A surface made largely of loops poses a chemical problem: much of what it offers is backbone and small side chains, and any polar group a binder buries needs a partner to replace water. This site on bacterial 7,8-dihydroneopterin aldolase combines such loops with a short helical stretch bearing a tryptophan and a glutamate. The binder is a helical miniprotein of 63 residues.

Target sequence: MDTIYLTDLRLEATLGVPAWERALPQPVRLDLELEVELAAAGASDDVADTVDYAAVTERLRAVAADGEYRLLEALAERLAATVLGEFPVAAARLRLDKSGAVPGCGPTGVAIRREAG

Starting binder: MTELERFAMFQIRWGASQGRPLTEARLERLFRKYFPEYDDADWRDFLRAYRRMLRENAHLFNR

In silico complex, binder last:
């Protein structure tokens, strides 16, 4: 399956297990791969035959900003469900990480793949 | 690390992500909201420790 990819998408999310972590929006970084057939768009050179990348980013930013999540896993599930439910893609692969890693550790995060249907 | 220390460090890291520390007025409101069991003396002790931690972690604002 062909893919469209977006890298280093910056989101703000209300996220964390202790309630005081959710008082302030946190930066979260997303890498996204969308599985979608690209042959038709490649042949037609018509934007109507592909996925609207700007709409995807706008929608994912809104979902991250408008909700509250304890776990990064829950945010990832919600973002995956949004893409699969609202855009014509066969699958989505998401990698989310949080900035502000602990000393001696780089960013920490989750990666998931979900299929339409 | 104690919960208050984690709270302080979280606020410092959040400030770094925004390019400037939280104001002390906003920090106090958050402290009193989420740690209502602590009194004014506890707030003053916390603020002193927070100010020290902020200085020790000033590099987070420069990258």

Structures and outcomes alike are computed, not measured, with each effect taken from a comparison of predicted interfaces. Every round changes the binder and is judged against the parent sequence, the best design so far.

Round 1 makes R6Y and S17T in the first helix, where R6 rests on target W20 and S17 on target P27. The pair is expected to enhance affinity greatly and enters the parent sequence. Y6 keeps W20 and adds target A101, while T17 stays on P27 and binder R13 leaves target G100. A ring and an extra methyl may improve packing, but their contributions cannot be separated.

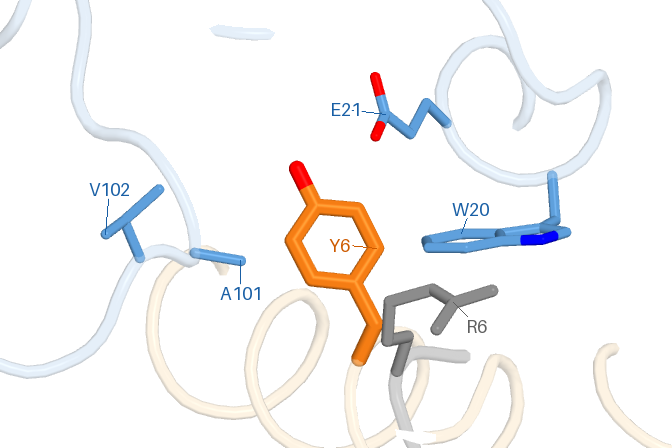
R6Y beside target W20, E21, A101 and V102, with the old side chain gray, the new one orange and target residues blue. Here and below, any dashes link polar atoms that lie close in one sampled model; the discussion ignores those that don't recur across predictions.

Round 2 combines F10Y and Y34E. F10 touches target W20, E21, Q26 and A101, and Y34, in the second helix, covers target A19, W20 and A23. The variant is predicted to bind far worse and is dropped. No reliable pose emerges, so we can only suspect a crowded hydroxyl at position 10 or a charge against a nonpolar patch.

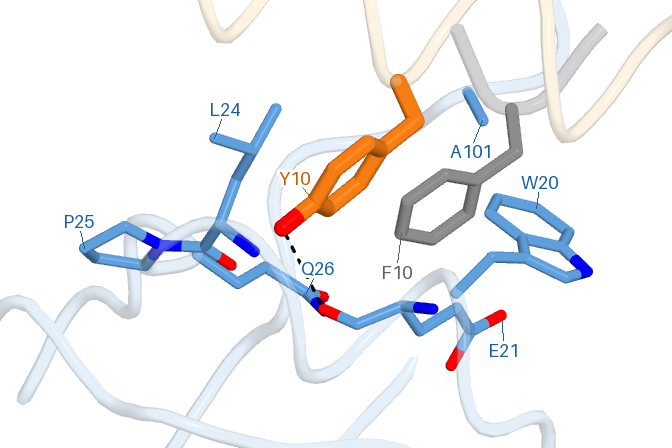
F10Y among target W20, E21, L24, P25, Q26 and A101.

Round 3 tries E3D, shortening a first-helix side chain that hydrogen-bonds to target W20. Predicted affinity is essentially unchanged, and the parent sequence stands. D3 has no consistent target contact, which suggests that the bond adds little here.

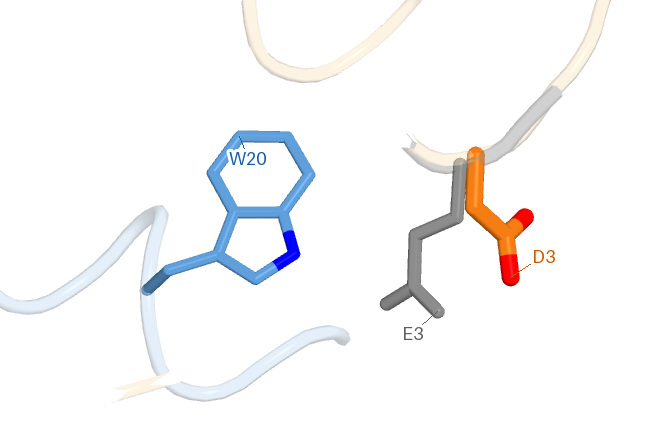
E3D near target W20.

Round 4 pairs W14H with A41E. W14 lies against target L24 and hydrogen-bonds to the backbone of target P25, whereas A41, in the third helix, has no regular contact. Together they are predicted to destabilize the complex severely, so neither is kept. H14 retains L24 without the hydrogen bond, and E41 stays off the target. The pose shifts, parting T17 from target P27 and Y34 from target A23. The smaller ring is the likelier cause, though it is not tested alone.

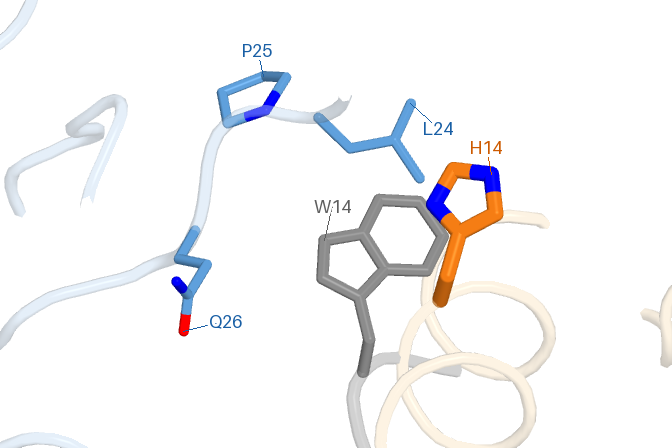
W14H beside target L24, P25 and Q26.

Round 5 introduces Q11W and A49M. Q11 only grazes target W20 and L24, and A49, in the third helix, has no lasting contact. This design is predicted to bind better and becomes the parent sequence. W11 spreads over target W20, A23 and L24, plausibly burying more nonpolar surface, although an indirect effect of M49, still off the target, is possible. Binder R13 and R26 pick up target G100 and L24, respectively, while E3 loses its hydrogen bond and Y6 leaves target A101.

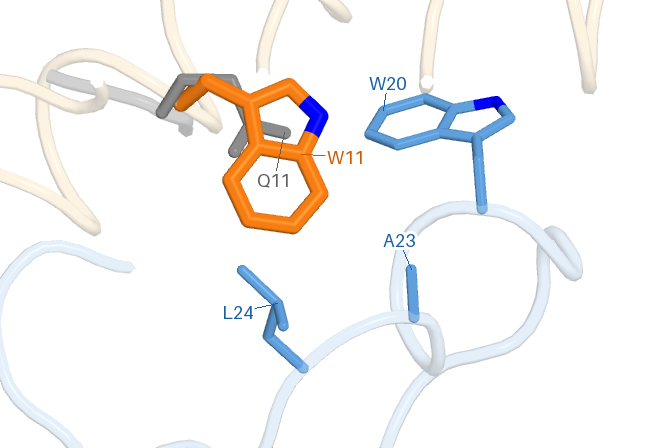
Q11W with target W20, A23 and L24.

Round 6 makes the reversion Y6R, where the tyrosine now lies on target W20 and hydrogen-bonds to target E21. Affinity is expected to stay about level, and Y6 is retained. R6 merely brushes W20, and binder W11 loses that contact. The contacts do not explain this tolerance, which cautions against crediting round 1 to tyrosine alone.

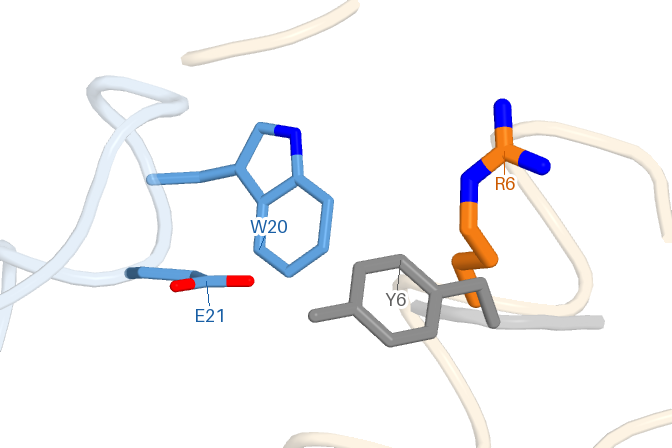
Y6R beside target W20 and E21.

In round 7, F7Y and Q18W alter a ring resting on target W20 and a glutamine that skims target P27. The combination is expected to reduce affinity and is set aside. Y7 keeps W20, W18 reaches target E12 and P27, and binder Y6, M9 and R13 gain contacts with the target loop around A101. W11, however, loses target A23. Added contacts evidently need not mean a better fit, and the cause remains unclear.

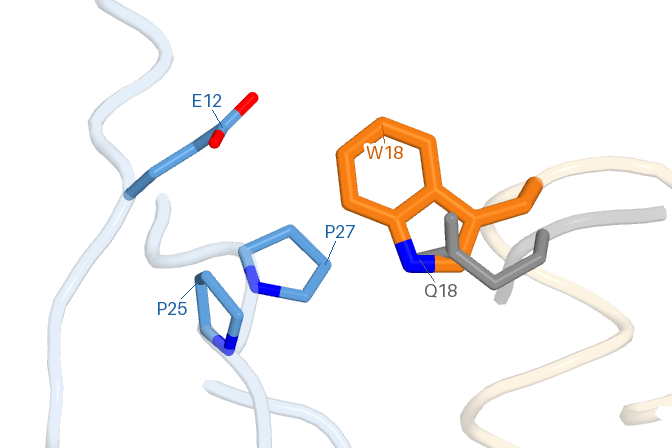
Q18W near target E12, P25 and P27.

Round 8 revisits E3D, now that E3 scarcely reaches target W20. This time the change is predicted to stabilize the complex, and D3 joins the parent sequence. It makes no persistent contact itself, but binder Y6, M9 and F10 all gain target A101. Perhaps the shorter side chain lets the helix settle toward that loop. Set beside round 3, this shows how a change can depend on its background.

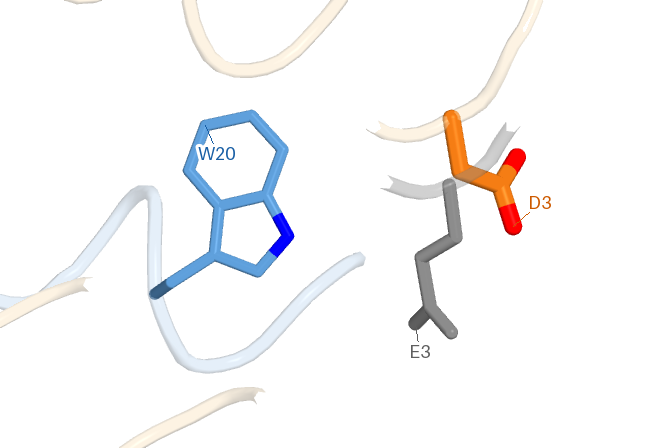
E3D and target W20.

Round 9 applies Y6F and F7L. Both old residues touch target W20, and Y6 also meets target A101 and hydrogen-bonds to target E21. A large predicted loss of affinity leaves the parent sequence in place. F6 and L7 still touch W20, but the hydrogen bond disappears, binder M9 and F10 lose A101, and W11 loses W20. The missing hydroxyl, the missing ring or both may unseat the helix.

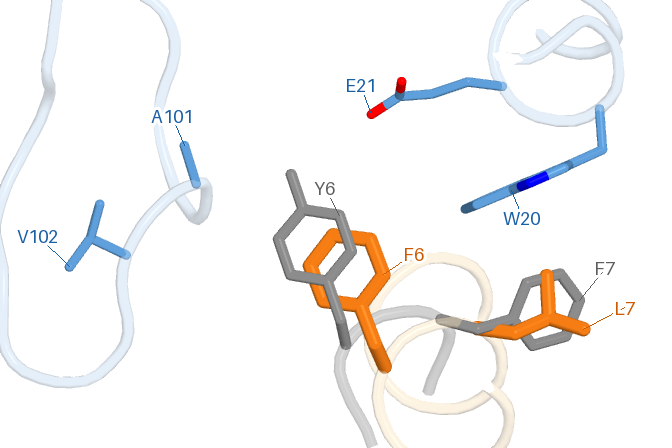
Y6F and F7L with target W20, E21, A101 and V102.

Round 10 brings F7Q and Y34F, changing the rings that lie on target W20 and, for Y34, also on target A19 and A23. Binding is predicted to be much worse, and both are discarded. Each new residue keeps its predecessor's partners, yet binder M1 leaves target P103, and Y6 and M9 leave target A101. Polar glutamine may be a poor neighbor for an indole, but Y34F could share the blame.

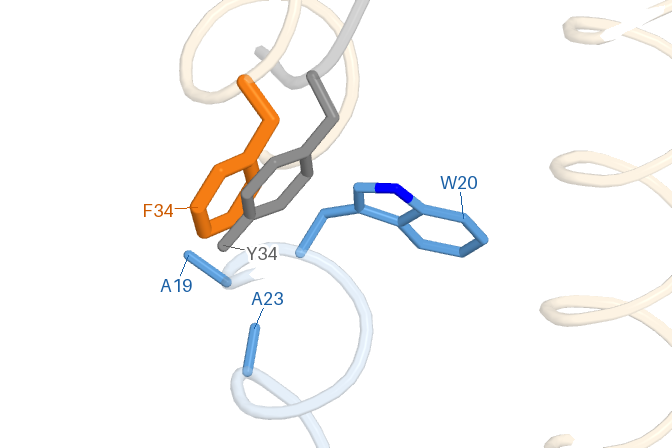
Y34F against target A19, W20 and A23.

Round 11 tests T17F, on the first helix opposite target P27. It is expected to reduce affinity sharply, so threonine stays. F17 extends beyond P27 to target R29 and S99, and binder W14 and Q18 gain contacts, while W11 loses target A23. The bulky ring may lever the helix away from its preferred seating.

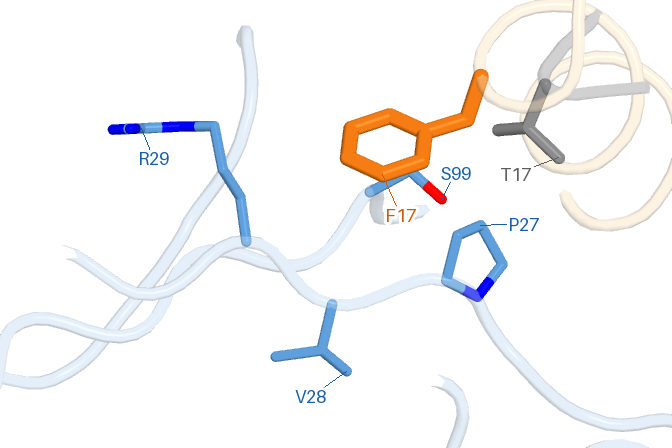
T17F among target P27, V28, R29 and S99.

Round 12 joins W11M with R13H. W11 covers target W20, A23 and L24, while R13 lies against target G100 and hydrogen-bonds to the backbone of G100, V102 and C105. The complex is predicted to be destabilized, and the pair is not adopted. M11 keeps only L24, and H13 hardly reaches the loop. Arginine's length and multiple donors suit backbone carbonyls in a way histidine cannot match, though the lost indole may matter too.

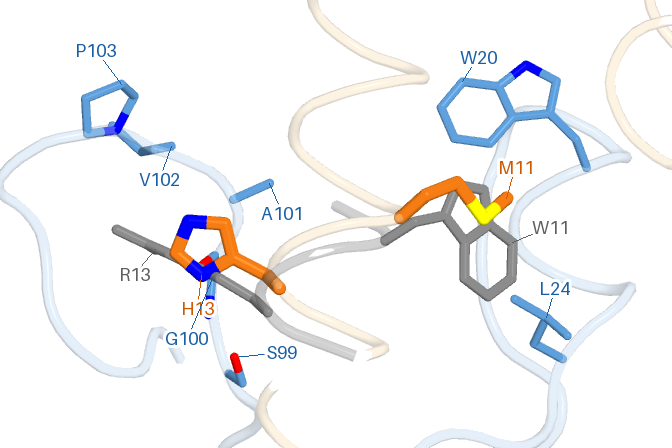
R13H and W11M with target W20, L24 and S99 through P103.

Round 13 combines Y6R and Y34F. Y6 contacts target W20, E21 and A101, and Y34 sits on target A19, W20 and A23. The design is predicted to bind worse and goes no further. F34 preserves its packing, but R6 only grazes W20, and binder M1, M9 and F10 lose contacts with the target's A101 loop. Y6R was neutral earlier, so either the hydroxyl of Y34 matters or Y6 matters more in this background.

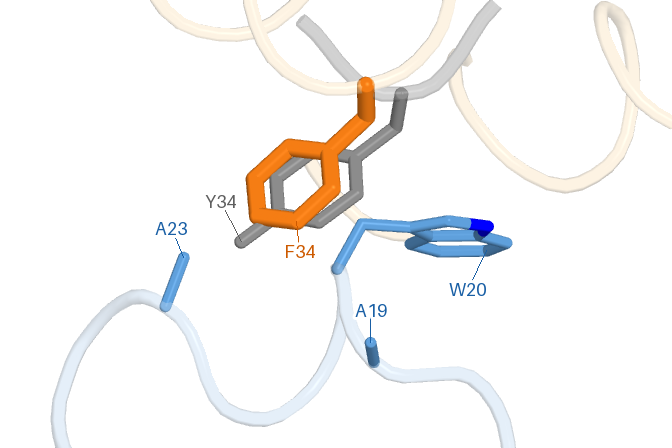
Y34F beside target A19, W20 and A23.

Round 14 makes R13E and W14H, replacing the residues that hydrogen-bond to the backbone of the target's G100 loop and of target P25. These changes are predicted to destabilize the complex greatly and are rejected. The binder has no dependable pose. Glutamate cannot donate to carbonyls as arginine does, and H14 may compound the loss.

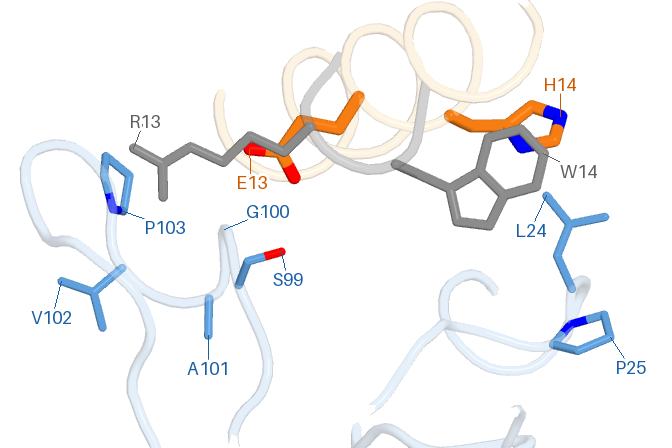
R13E and W14H with target L24, P25 and S99 through P103.

Round 15 makes F7R alone, at the ring that rests on target W20. Affinity is expected to fall, and F7 remains. R7 still touches W20, but as in round 10, binder L30 gains target L24 while M1, Y6 and M9 let go of the target's A101 loop. Phenylalanine's shape probably helps orient the whole helix.

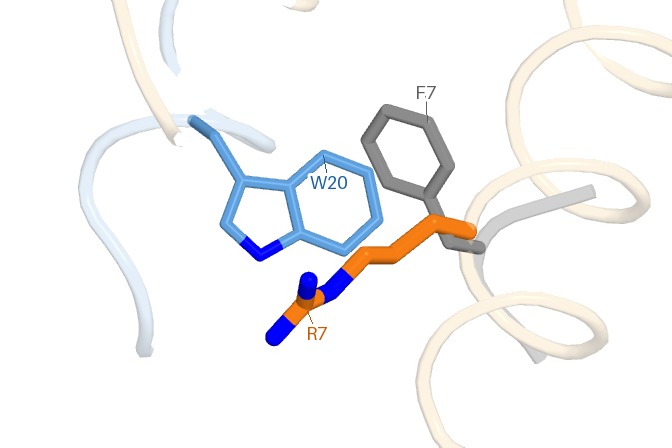
F7R against target W20.

Round 16 turns to F10M, where the ring contacts target W20, E21, Q26 and A101. The variant is predicted to bind much worse and is abandoned. M10 trades A101 for target L24, the pose moves, and binder W11 loses target W20 and A23. A flexible chain apparently cannot replace this rigid ring, even though both are nonpolar.

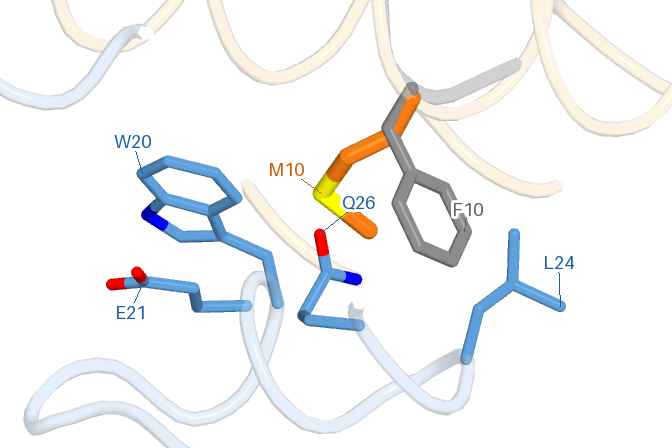
F10M with target W20, E21, L24 and Q26, with the old binder laid onto the new pose.

Round 17 trims the second helix with R26A, where arginine leans on target L24. Predicted stability is about the same, and the parent sequence keeps R26. A26 no longer holds any target contact, suggesting that this one is dispensable.

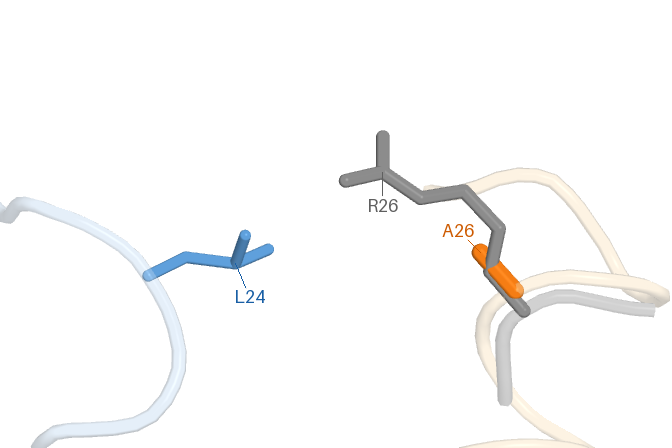
R26A near target L24.

Round 18 couples Y6F with Y34I. Y6 touches target W20 and A101 and hydrogen-bonds to target E21, while Y34 spans target A19, W20 and A23. The pair is expected to reduce affinity substantially and is not carried forward. F6 just brushes W20, I34 keeps only W20, and binder M9, F10 and R13 lose loop contacts. Reduced coverage around the target's indole is a plausible cause, with neither change isolated.

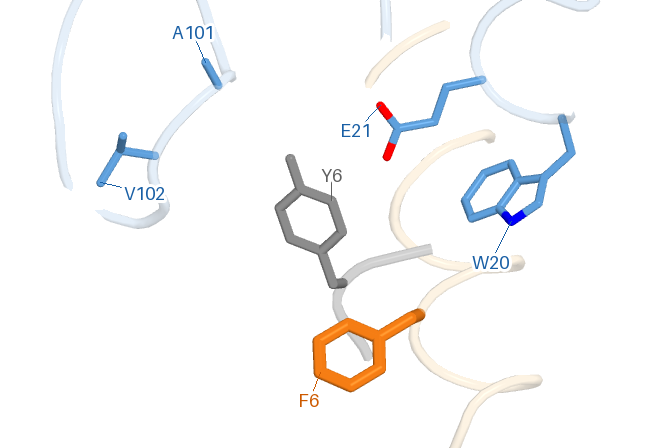
Y6F beside target W20, E21, A101 and V102.

The best design overall comes from round 8 and carries E3D, R6Y, Q11W, S17T and A49M. Its interface is confidently modelled, and it is predicted to bind far better than the start.

Final binder: MTDLEYFAMFWIRWGATQGRPLTEARLERLFRKYFPEYDDADWRDFLRMYRRMLRENAHLFNR

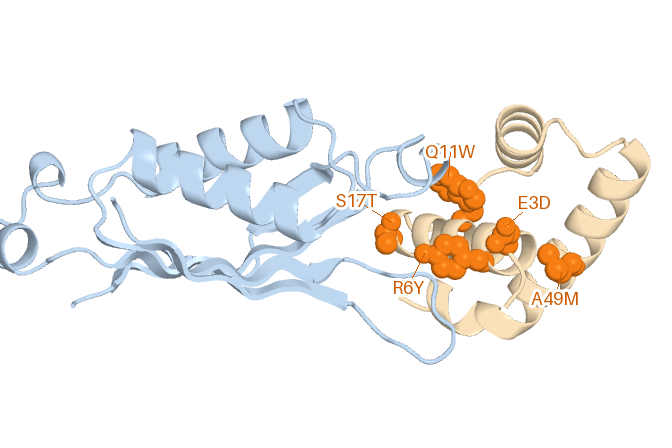
The final complex, with the target pale blue, the binder pale orange and side chains that differ from the start as orange spheres.

For this target, the predictions favor an aromatic cluster around its W20 and the neighboring A23 and L24. Binder F7 and F10 have the most direct support, with W11 and Y34 supported by paired changes. Tyrosine at position 6 can reach target E21 and A101, although arginine is tolerated in one background. Target backbone appears to call for suitably placed donors, R13 for the G100 loop and W14 for P25. A small side chain such as threonine suits position 17, aspartate at position 3 can help indirectly, and position 26 tolerates alanine. The predictions argue against bulk at 17, flexible replacements for the rings at 7 and 10 and, less conclusively, acids at 13 or 34 and histidine at 13 or 14.